# Fitting a helical minibinder to an acidic surface of Spx

This site on the alphaproteobacterial regulatory protein Spx posed a mixed chemical problem: its nonpolar side chains lay among carboxylates, which are costly to strip of water without a polar partner. Every structure and binding outcome here was computed, not measured.

Target sequence: MLTVYGLKTCDTTKKSLKWLERRDVPHRYLDVRADGVDIERLTLWAMEVGWEALMNRGSTTWRNLPDVIRENVTEDTALALMVENPTLIKRPVIEVENGLIVGFKPQQQRDLEAAIK

Starting binder, 73 residues: SARERRARLLADLREAVEKHLEREGLADEIAAFMAAFDRFLKENPDASLMAELEFIAAELERVYEEHRRRRRQ

Co-folded model of the target and the binder:
Amino acid sequence: MLTVYGLKTCDTTKKSLKWLERRDVPHRYLDVRADGVDIERLTLWAMEVGWEALMNRGSTTWRNLPDVIRENVTEDTALALMVENPTLIKRPVIEVENGLIVGFKPQQQRDLEAAIK
Amino acid sequence: SARERRARLLADLREAVEKHLEREGLADEIAAFMAAFDRFLKENPDASLMAELEFIAAELERVYEEHRRRRRQ
């Protein structure tokens, strides 16, 4: 069972959902703000791909962090920030049976294609 | 656990500040900074991580302003 985490207002999230629908791939959607993503799940994601791969550095929240903190972010700090500020999580995050796909650029699309075969 | 994650988070923040003050030649200010941070945490036990970061930024600014003032005398 595929699970897509994202925001309905995020163009990339919408693109990933349409991509799956077009291919008749069973999936569910969870909104990172409305449904939340708890620390336990974020920790599992970070173990799979690294917290750096999960961090949305384009976010206003990231850009507004004090320089001393942004320069010295650890995994614990990054995950705590993501729990409090879900817009810091890259979108979409797609849980597949044996992996995690973060984002939806061409490489992630190829990874997702391989996972659904 | 939540308590263990919180303890690690605070240790990370203290280390980041300590390294920063050392790099800036303000190692003598570390103890006073940490005392101020400890007071903030005691007075604000429910503070969010962002509130803690905002305190750190403001307190660092205060330390720099005081250091600059002393150097101009």
């Amino acid at each position: 069972m595929l699970t897509v985490y994202g925001l309905k207002t995020c163009d990339t999230t919408k693109k990933s959902l349409k991509w799956l629908e077009r291919r008749d791939v069973p999936h569910r959607y969870l909104d990172v703000r409305a449904d939340g993503v708890d620390i336990e799940r974020l920790t599992l994601w970070a173990m799979e791909v690294g917290w750096e791969a999960l961090m949305n550095r384009g976010s206003t929240t990231w850009r507004n962090l004090p320089d001393v903190i942004r320069e010295n972010v650890t995994e614990d700090t990054a995950l705590a920030l993501m729990v409090e500020n879900p817009t810091l999580i890259k979108r979409p995050v797609i849980e597949v049976e044996n992996g995690l796909i973060v984002g939806f650029k061409p490489q992630q699309q190829r990874d997702l294609e391989a996972a659904i075969k | 656990s939540a308590r263990e994650r919180r303890a690690r988070l605070l240790a990370d923040l203290r280390e980041a500040v300590e390294k920063h003050l050392e790099r800036e030649g303000l190692a003598d200010e570390i103890a006073a900074f940490m005392a101020a941070f400890d007071r903030f945490l005691k007075e604000n036990p429910d503070a969010s991580l962002m509130a803690e970061l905002e305190f750190i930024a403001a307190e660092l600014e205060r330390v720099y302003e005081e250091h600059r003032r002393r150097r101009r005398q």

On binder helix 1, Arg5 and Arg8 paired with Spx Glu40 and Asp76, while Leu9 rested against Spx Thr77 and Ala80. Binder helix 3 supplied mostly nonpolar contacts. Substitutions below always refer to the binder, and each variant was compared with the working design, meaning the best one up to that point.

## p.Arg8Ala

The verdict on p.Arg8Ala was a predicted destabilization of binding. Arg8 had formed a salt bridge with Spx Asp76, whereas alanine held no steady contact. Binder Leu9 and Leu53 also lost touch with Spx Ala80 and Pro66, respectively, suggesting that the bridge helped seat both helices.

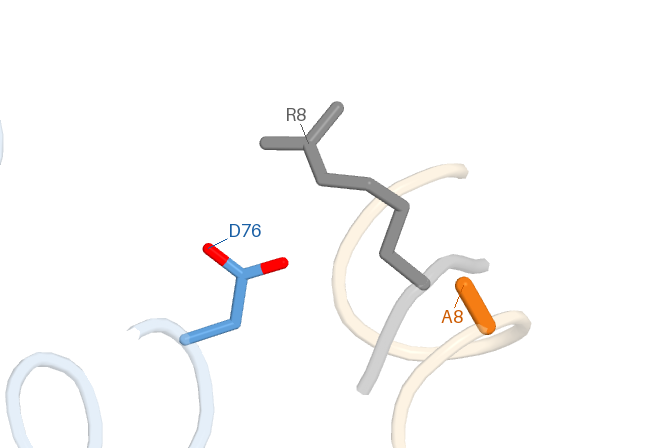
The p.Arg8Ala site, with the old side chain gray, the new one orange and Spx Asp76 blue. The close-ups each come from a single predicted structure, whose polar contacts are dashed; the text follows the consensus of the predictions, so the two can differ.

## p.Arg8Ala/p.Glu22Ala

As a result of p.Arg8Ala/p.Glu22Ala, predicted affinity fell. Position 22 on helix 1 made no lasting contact in either form. The bridge to Spx Asp76 vanished again, and binder Asp12 let go of Spx Thr74. A new bridge from binder Arg6 to Spx Glu84 apparently could not compensate.

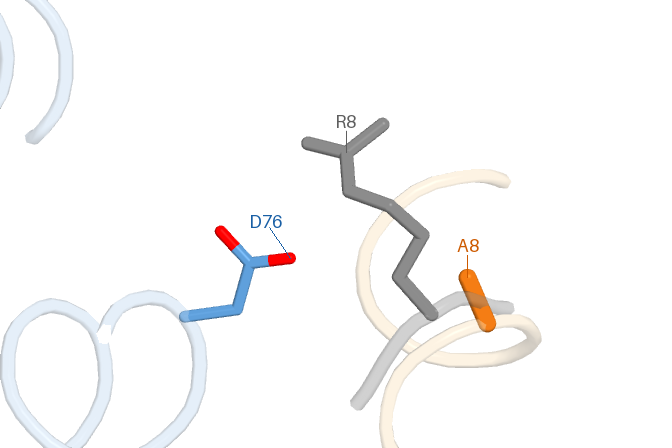
The p.Arg8Ala substitution in this variant, beside Spx Asp76.

## p.Arg8Glu

The sequence containing p.Arg8Glu was predicted to bind more loosely. It could not be placed reliably on the target, so its contacts were unknown, but repulsion between the new carboxylate and Spx Asp76 was a plausible cause.

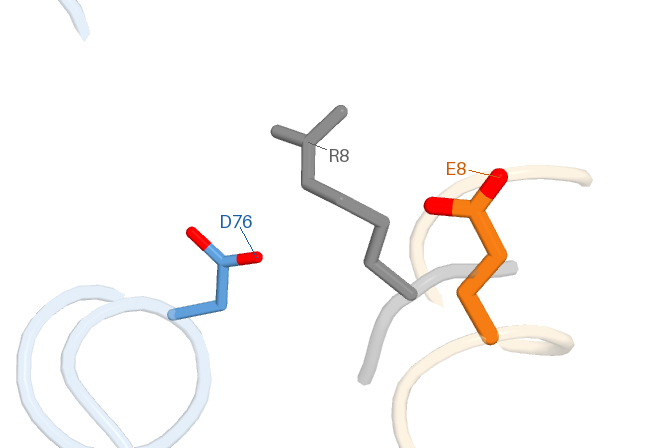
A close-up of p.Arg8Glu with Spx Asp76.

## p.His20Tyr/p.Glu24Arg

The pair p.His20Tyr/p.Glu24Arg was modelled as stabilizing for binding and became the working design. On helix 1, His20 had touched only Spx Val68, while the larger tyrosine also reached Spx Asp67 and Glu71. Arg24 replaced an unengaged glutamate and formed a salt bridge with Spx Glu71. Broader packing and better charge matching could both have helped, but neither was tested alone.

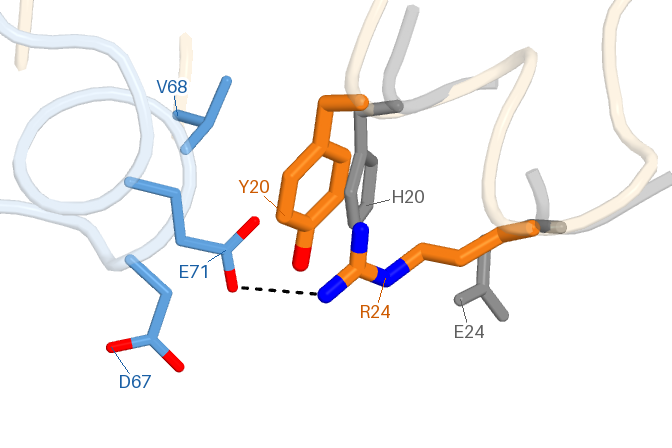
The p.His20Tyr/p.Glu24Arg pair with Spx Asp67, Val68 and Glu71.

## p.Tyr20Phe/p.Leu49Arg

With p.Tyr20Phe/p.Leu49Arg, much of the predicted affinity was lost, and no dependable complex emerged. Leu49 on helix 3 had lain against Spx Ala80 and Leu81, an unwelcoming place for a charge. That seemed the likelier problem, although removing the hydroxyl of binder Tyr20 could also have mattered.

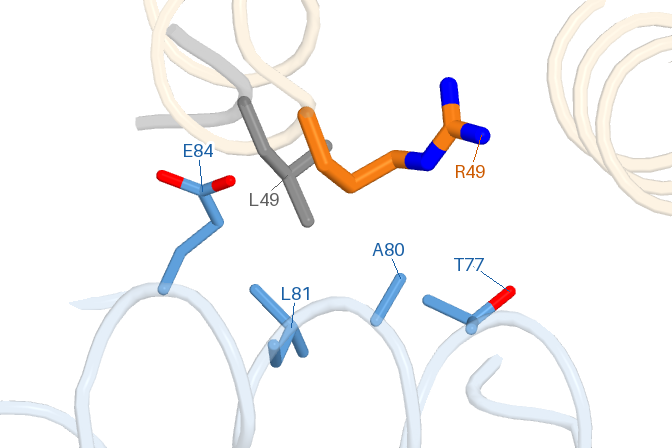
The p.Leu49Arg site with Spx Thr77, Ala80, Leu81 and Glu84.

## p.Arg8Met/p.Leu13Met

The variant carrying p.Arg8Met/p.Leu13Met bound far more loosely in the prediction. Met8 merely grazed Spx Asp76, suggesting that a long, neutral side chain could not stand in for the salt bridge. Further along helix 1, Met13 lost leucine's faint contact with Spx Ile69.

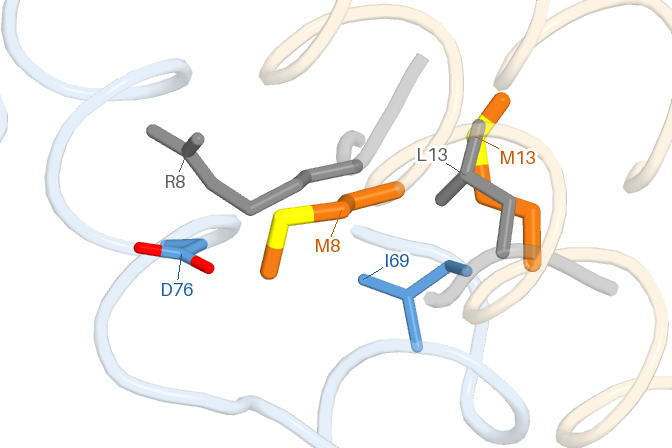
The p.Arg8Met/p.Leu13Met pair with Spx Ile69 and Asp76.

## p.Arg8Tyr/p.Asp12Ala

The computed verdict on p.Arg8Tyr/p.Asp12Ala was strongly destabilizing for binding, with the binder's position left uncertain. Tyrosine lacked the charge that had paired with Spx Asp76, and alanine lacked the group that had hydrogen-bonded to Spx Thr74. Helix 1 probably lost neighboring polar anchors together.

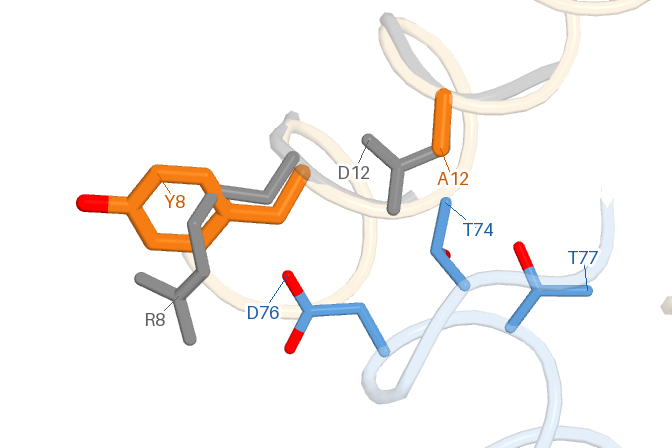
The p.Arg8Tyr/p.Asp12Ala variant laid onto the earlier design's pose, with Spx Thr74, Asp76 and Thr77.

## p.Leu13Met

Predicted affinity dropped with p.Leu13Met alone. Both side chains only brushed Spx Ile69, so the local contact explained little, but binder Arg5 and Arg24 lost their bridges to Spx Glu40 and Glu71. The larger loss with p.Arg8Met/p.Leu13Met implied that replacing Arg8 had added its own cost.

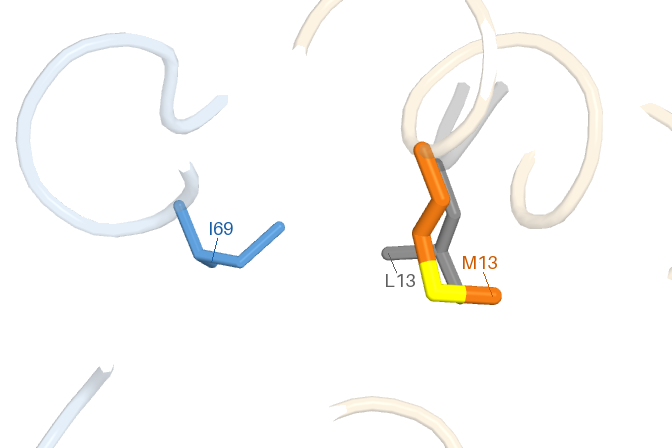
A close-up of p.Leu13Met with Spx Ile69.

## p.Leu53Phe/p.Leu60Phe

The sequence containing p.Leu53Phe/p.Leu60Phe was expected to bind less tightly. On helix 3, Phe53 kept Spx Pro66 and Ile69 and added Spx Leu65 and Leu81. However, Phe60 lost Spx Val68, and binder Met50 lost its backbone hydrogen bond to Spx Glu84. The bulky rings may have gained local packing at the expense of overall fit.

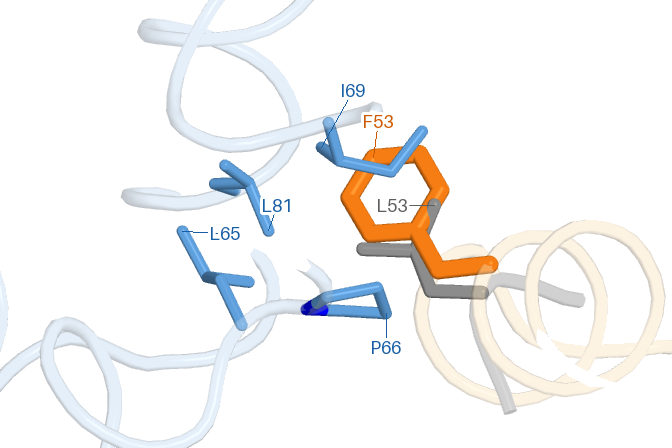
The p.Leu53Phe site with Spx Leu65, Pro66, Ile69 and Leu81.

## p.Asp12Lys/p.Arg23His

The change p.Asp12Lys/p.Arg23His was predicted to destabilize binding severely and gave no trustworthy placement. Binder Asp12 had sat near the like-charged Spx Asp76, but it had also hydrogen-bonded to Spx Thr74. Arg23 on helix 1 had engaged Spx Glu71 and Asn72. Disrupting these interactions presumably outweighed any relief from repulsion.

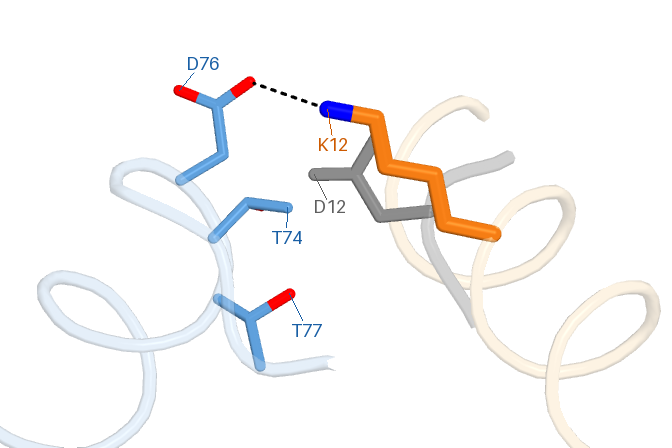
The p.Asp12Lys site with Spx Thr74, Asp76 and Thr77.

## p.Leu49Arg/p.Leu53Arg

As a result of p.Leu49Arg/p.Leu53Arg, computed affinity fell sharply, and the binding geometry was unresolved. These leucines had covered Spx Pro66, Ile69, Ala80 and Leu81. Burying arginines against that nonpolar patch would probably have carried a heavy desolvation cost.

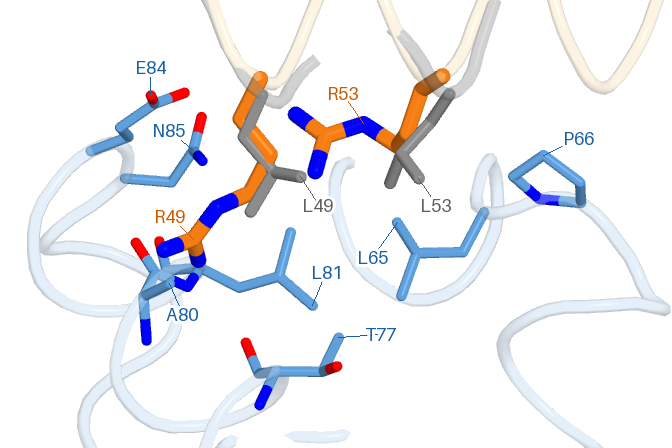
The p.Leu49Arg/p.Leu53Arg variant overlaid on the earlier pose, with Spx Leu65, Pro66, Thr77, Ala80, Leu81, Glu84 and Asn85.

## p.Leu9Pro/p.Leu49His

The p.Leu9Pro/p.Leu49His variant was modelled as binding far more loosely, without a convincing docked arrangement. Both leucines had met Spx Ala80. Proline, lacking a backbone NH, could have distorted helix 1, while histidine brought polarity to a nonpolar contact. Their effects could not be separated.

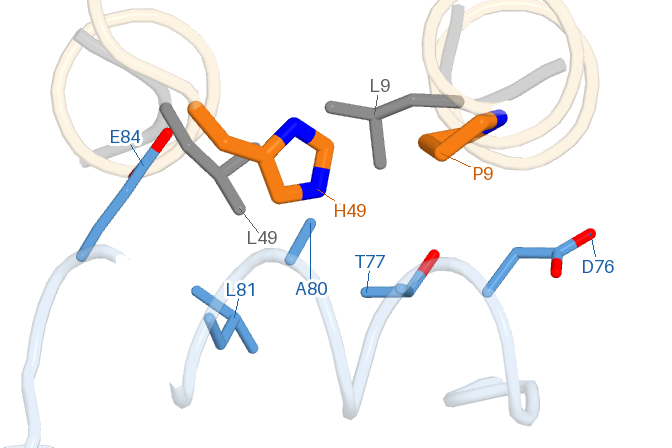
The p.Leu9Pro/p.Leu49His pair with Spx Asp76, Thr77, Ala80, Leu81 and Glu84.

## p.Ala16Lys/p.Arg23Leu

For p.Ala16Lys/p.Arg23Leu, the predicted verdict was a large destabilization of binding, with no reliable structure to inspect. Ala16 on helix 1 had nestled against Spx Asn72, where lysine may not have fitted. Leucine could not reproduce the polar bonds from binder Arg23 to Spx Glu71 and Asn72.

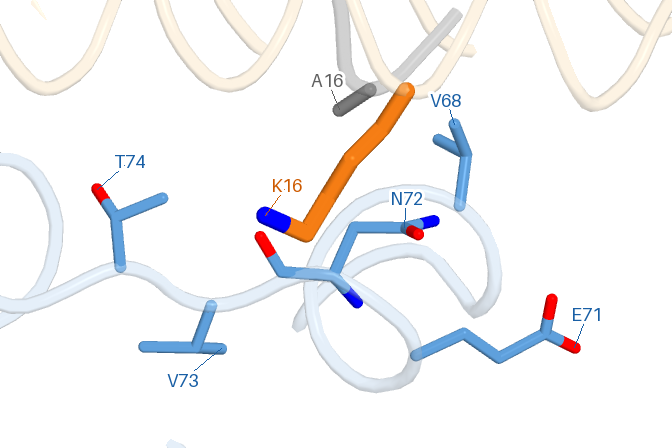
The p.Ala16Lys site laid onto the earlier pose, with Spx Val68, Glu71, Asn72, Val73 and Thr74.

## p.Ser48Asn/p.Glu65Ala

With p.Ser48Asn/p.Glu65Ala, predicted affinity was gained, and both substitutions joined the working design. In a binder loop, Ser48 had scarcely reached Spx Glu84, whereas the longer asparagine settled against it. Position 65 on helix 3 had no steady contact before or after, though removing negative charge might also have suited this acidic site.

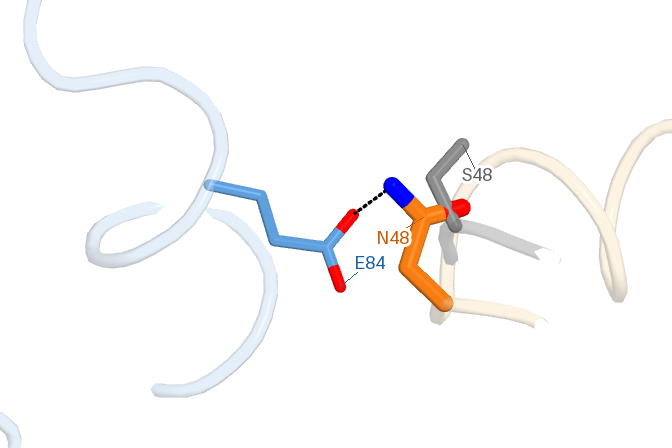
A close-up of p.Ser48Asn with Spx Glu84.

## p.Arg5Ala/p.Leu9Phe

The sequence containing p.Arg5Ala/p.Leu9Phe was predicted to bind much more weakly and could not be positioned with confidence. Alanine removed the long side chain that had leaned on Spx Ile39, and phenylalanine may have overfilled the space beside Spx Thr77 and Ala80.

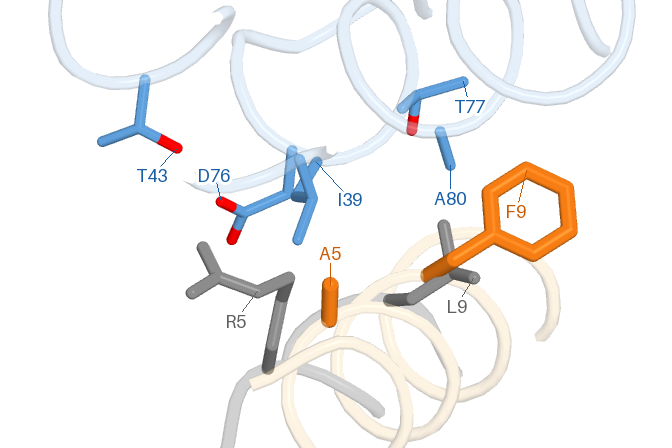
The p.Arg5Ala/p.Leu9Phe pair with Spx Ile39, Thr43, Asp76, Thr77 and Ala80.

## p.Arg8Tyr/p.Asp12His

The pair p.Arg8Tyr/p.Asp12His was computed to be highly destabilizing for binding. Tyr8 still touched Spx Asp76, but without a salt bridge. His12 stayed against Spx Thr74, yet its hydrogen bond went instead to the backbone of Spx Asn72. Staying in contact was apparently no substitute for the original polar pairings.

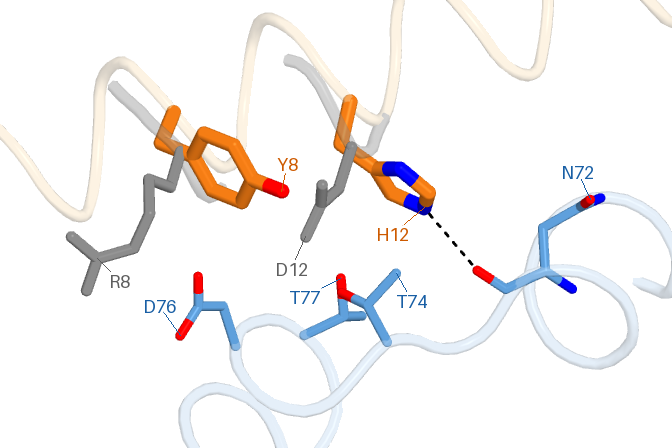
The p.Arg8Tyr/p.Asp12His pair with Spx Asn72, Thr74, Asp76 and Thr77.

## p.Tyr20Gly/p.Asn48Arg

Following p.Tyr20Gly/p.Asn48Arg, expected affinity dropped steeply, and the complex was poorly defined. Glycine removed the ring that had covered Spx Val68 and may have loosened helix 1. Any attraction between the new Arg48 and Spx Glu84 was insufficient to rescue the pair.

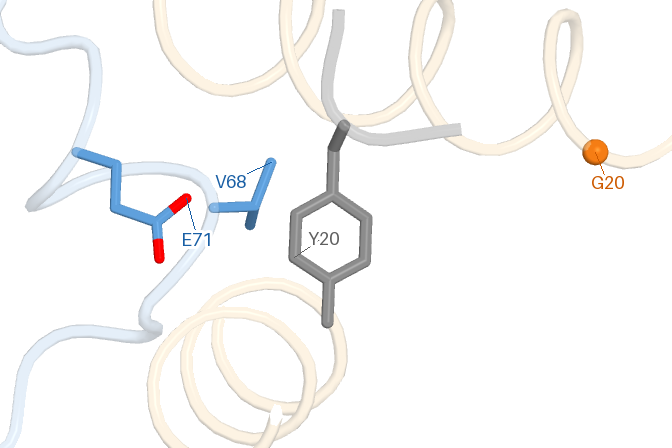
The p.Tyr20Gly site overlaid on the earlier pose, with Spx Val68 and Glu71.

## p.Arg23Met

The variant with p.Arg23Met bound more loosely in the model. Arginine's salt bridge to Spx Glu71 disappeared, and methionine found no steady partner. As a lone substitution, it gave the cleanest evidence that this arginine contributed, probably through its charge.

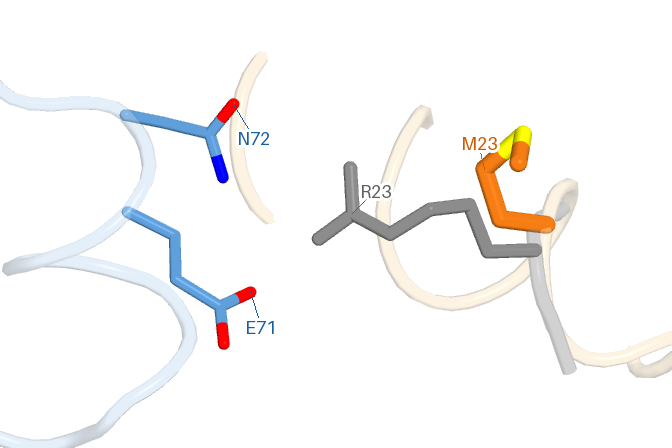
The p.Arg23Met site with Spx Glu71 and Asn72.

## p.Leu53Ile

The predicted verdict on p.Leu53Ile was stabilizing for binding, and it was kept. Isoleucine touched Spx Pro66 and Ile69 just as leucine had, while binder Met50 gained packing against Spx Glu84. Branching nearer the backbone may have adjusted the seating of helix 3, though the contacts did not establish this.

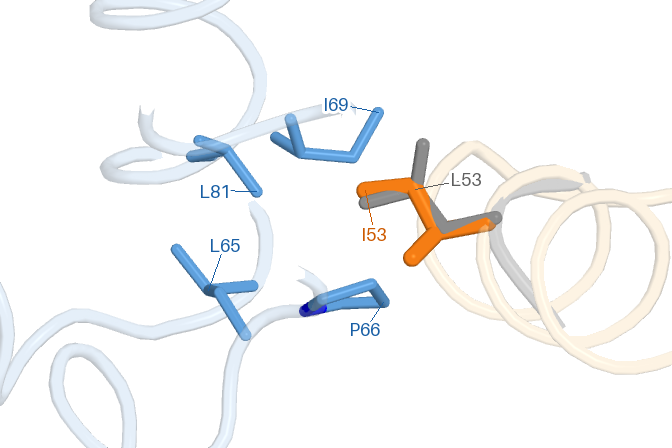
The p.Leu53Ile site with Spx Leu65, Pro66, Ile69 and Leu81.

## The resulting design and what Spx asked of it

The best design overall carried p.His20Tyr/p.Glu24Arg/p.Ser48Asn/p.Leu53Ile/p.Glu65Ala. Its predicted binding was far better than that of the start, and its interface was modelled with confidence.

Final binder: SARERRARLLADLREAVEKYLERRGLADEIAAFMAAFDRFLKENPDANLMAEIEFIAAELERVYAEHRRRRRQ

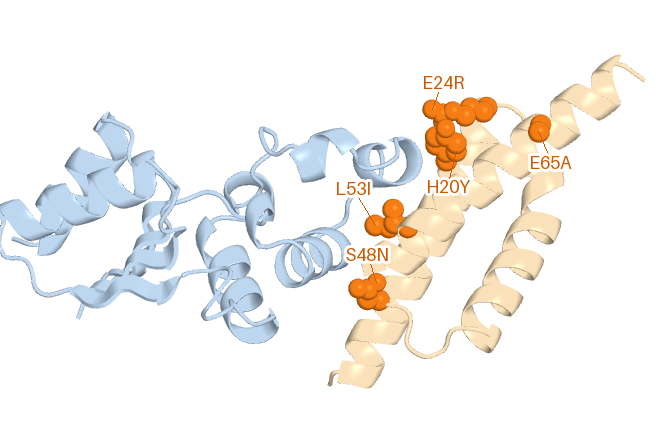
The whole final complex, with Spx pale blue, the binder pale orange and side chains differing from the start as orange spheres.

The predictions favored arginines along binder helix 1 facing the target's carboxylates: Arg5 at Spx Glu40, Arg8 at Spx Asp76, and Arg23 and Arg24 at Spx Glu71. Single substitutions supported Arg8 and Arg23, while the others were changed only in pairs. The favored binder also kept short hydrogen-bonding side chains, Asp12 for Spx Thr74 and Asn48 for Spx Glu84, along with a small Ala16 at Spx Asn72 and an aromatic Tyr20 over Spx Asp67 and Val68.

For the nonpolar patch, the predictions favored aliphatic binder residues: Leu9 and Leu49 around Spx Ala80, Ile53 on Spx Pro66 and Ile69, and Leu60 on Spx Val68, with leucine preferred to methionine at binder position 13. They disfavored a neutral or acidic residue at binder position 8. On the less direct evidence of paired substitutions, they also argued against charges or bulky rings on the nonpolar patch, and against proline or glycine in helix 1.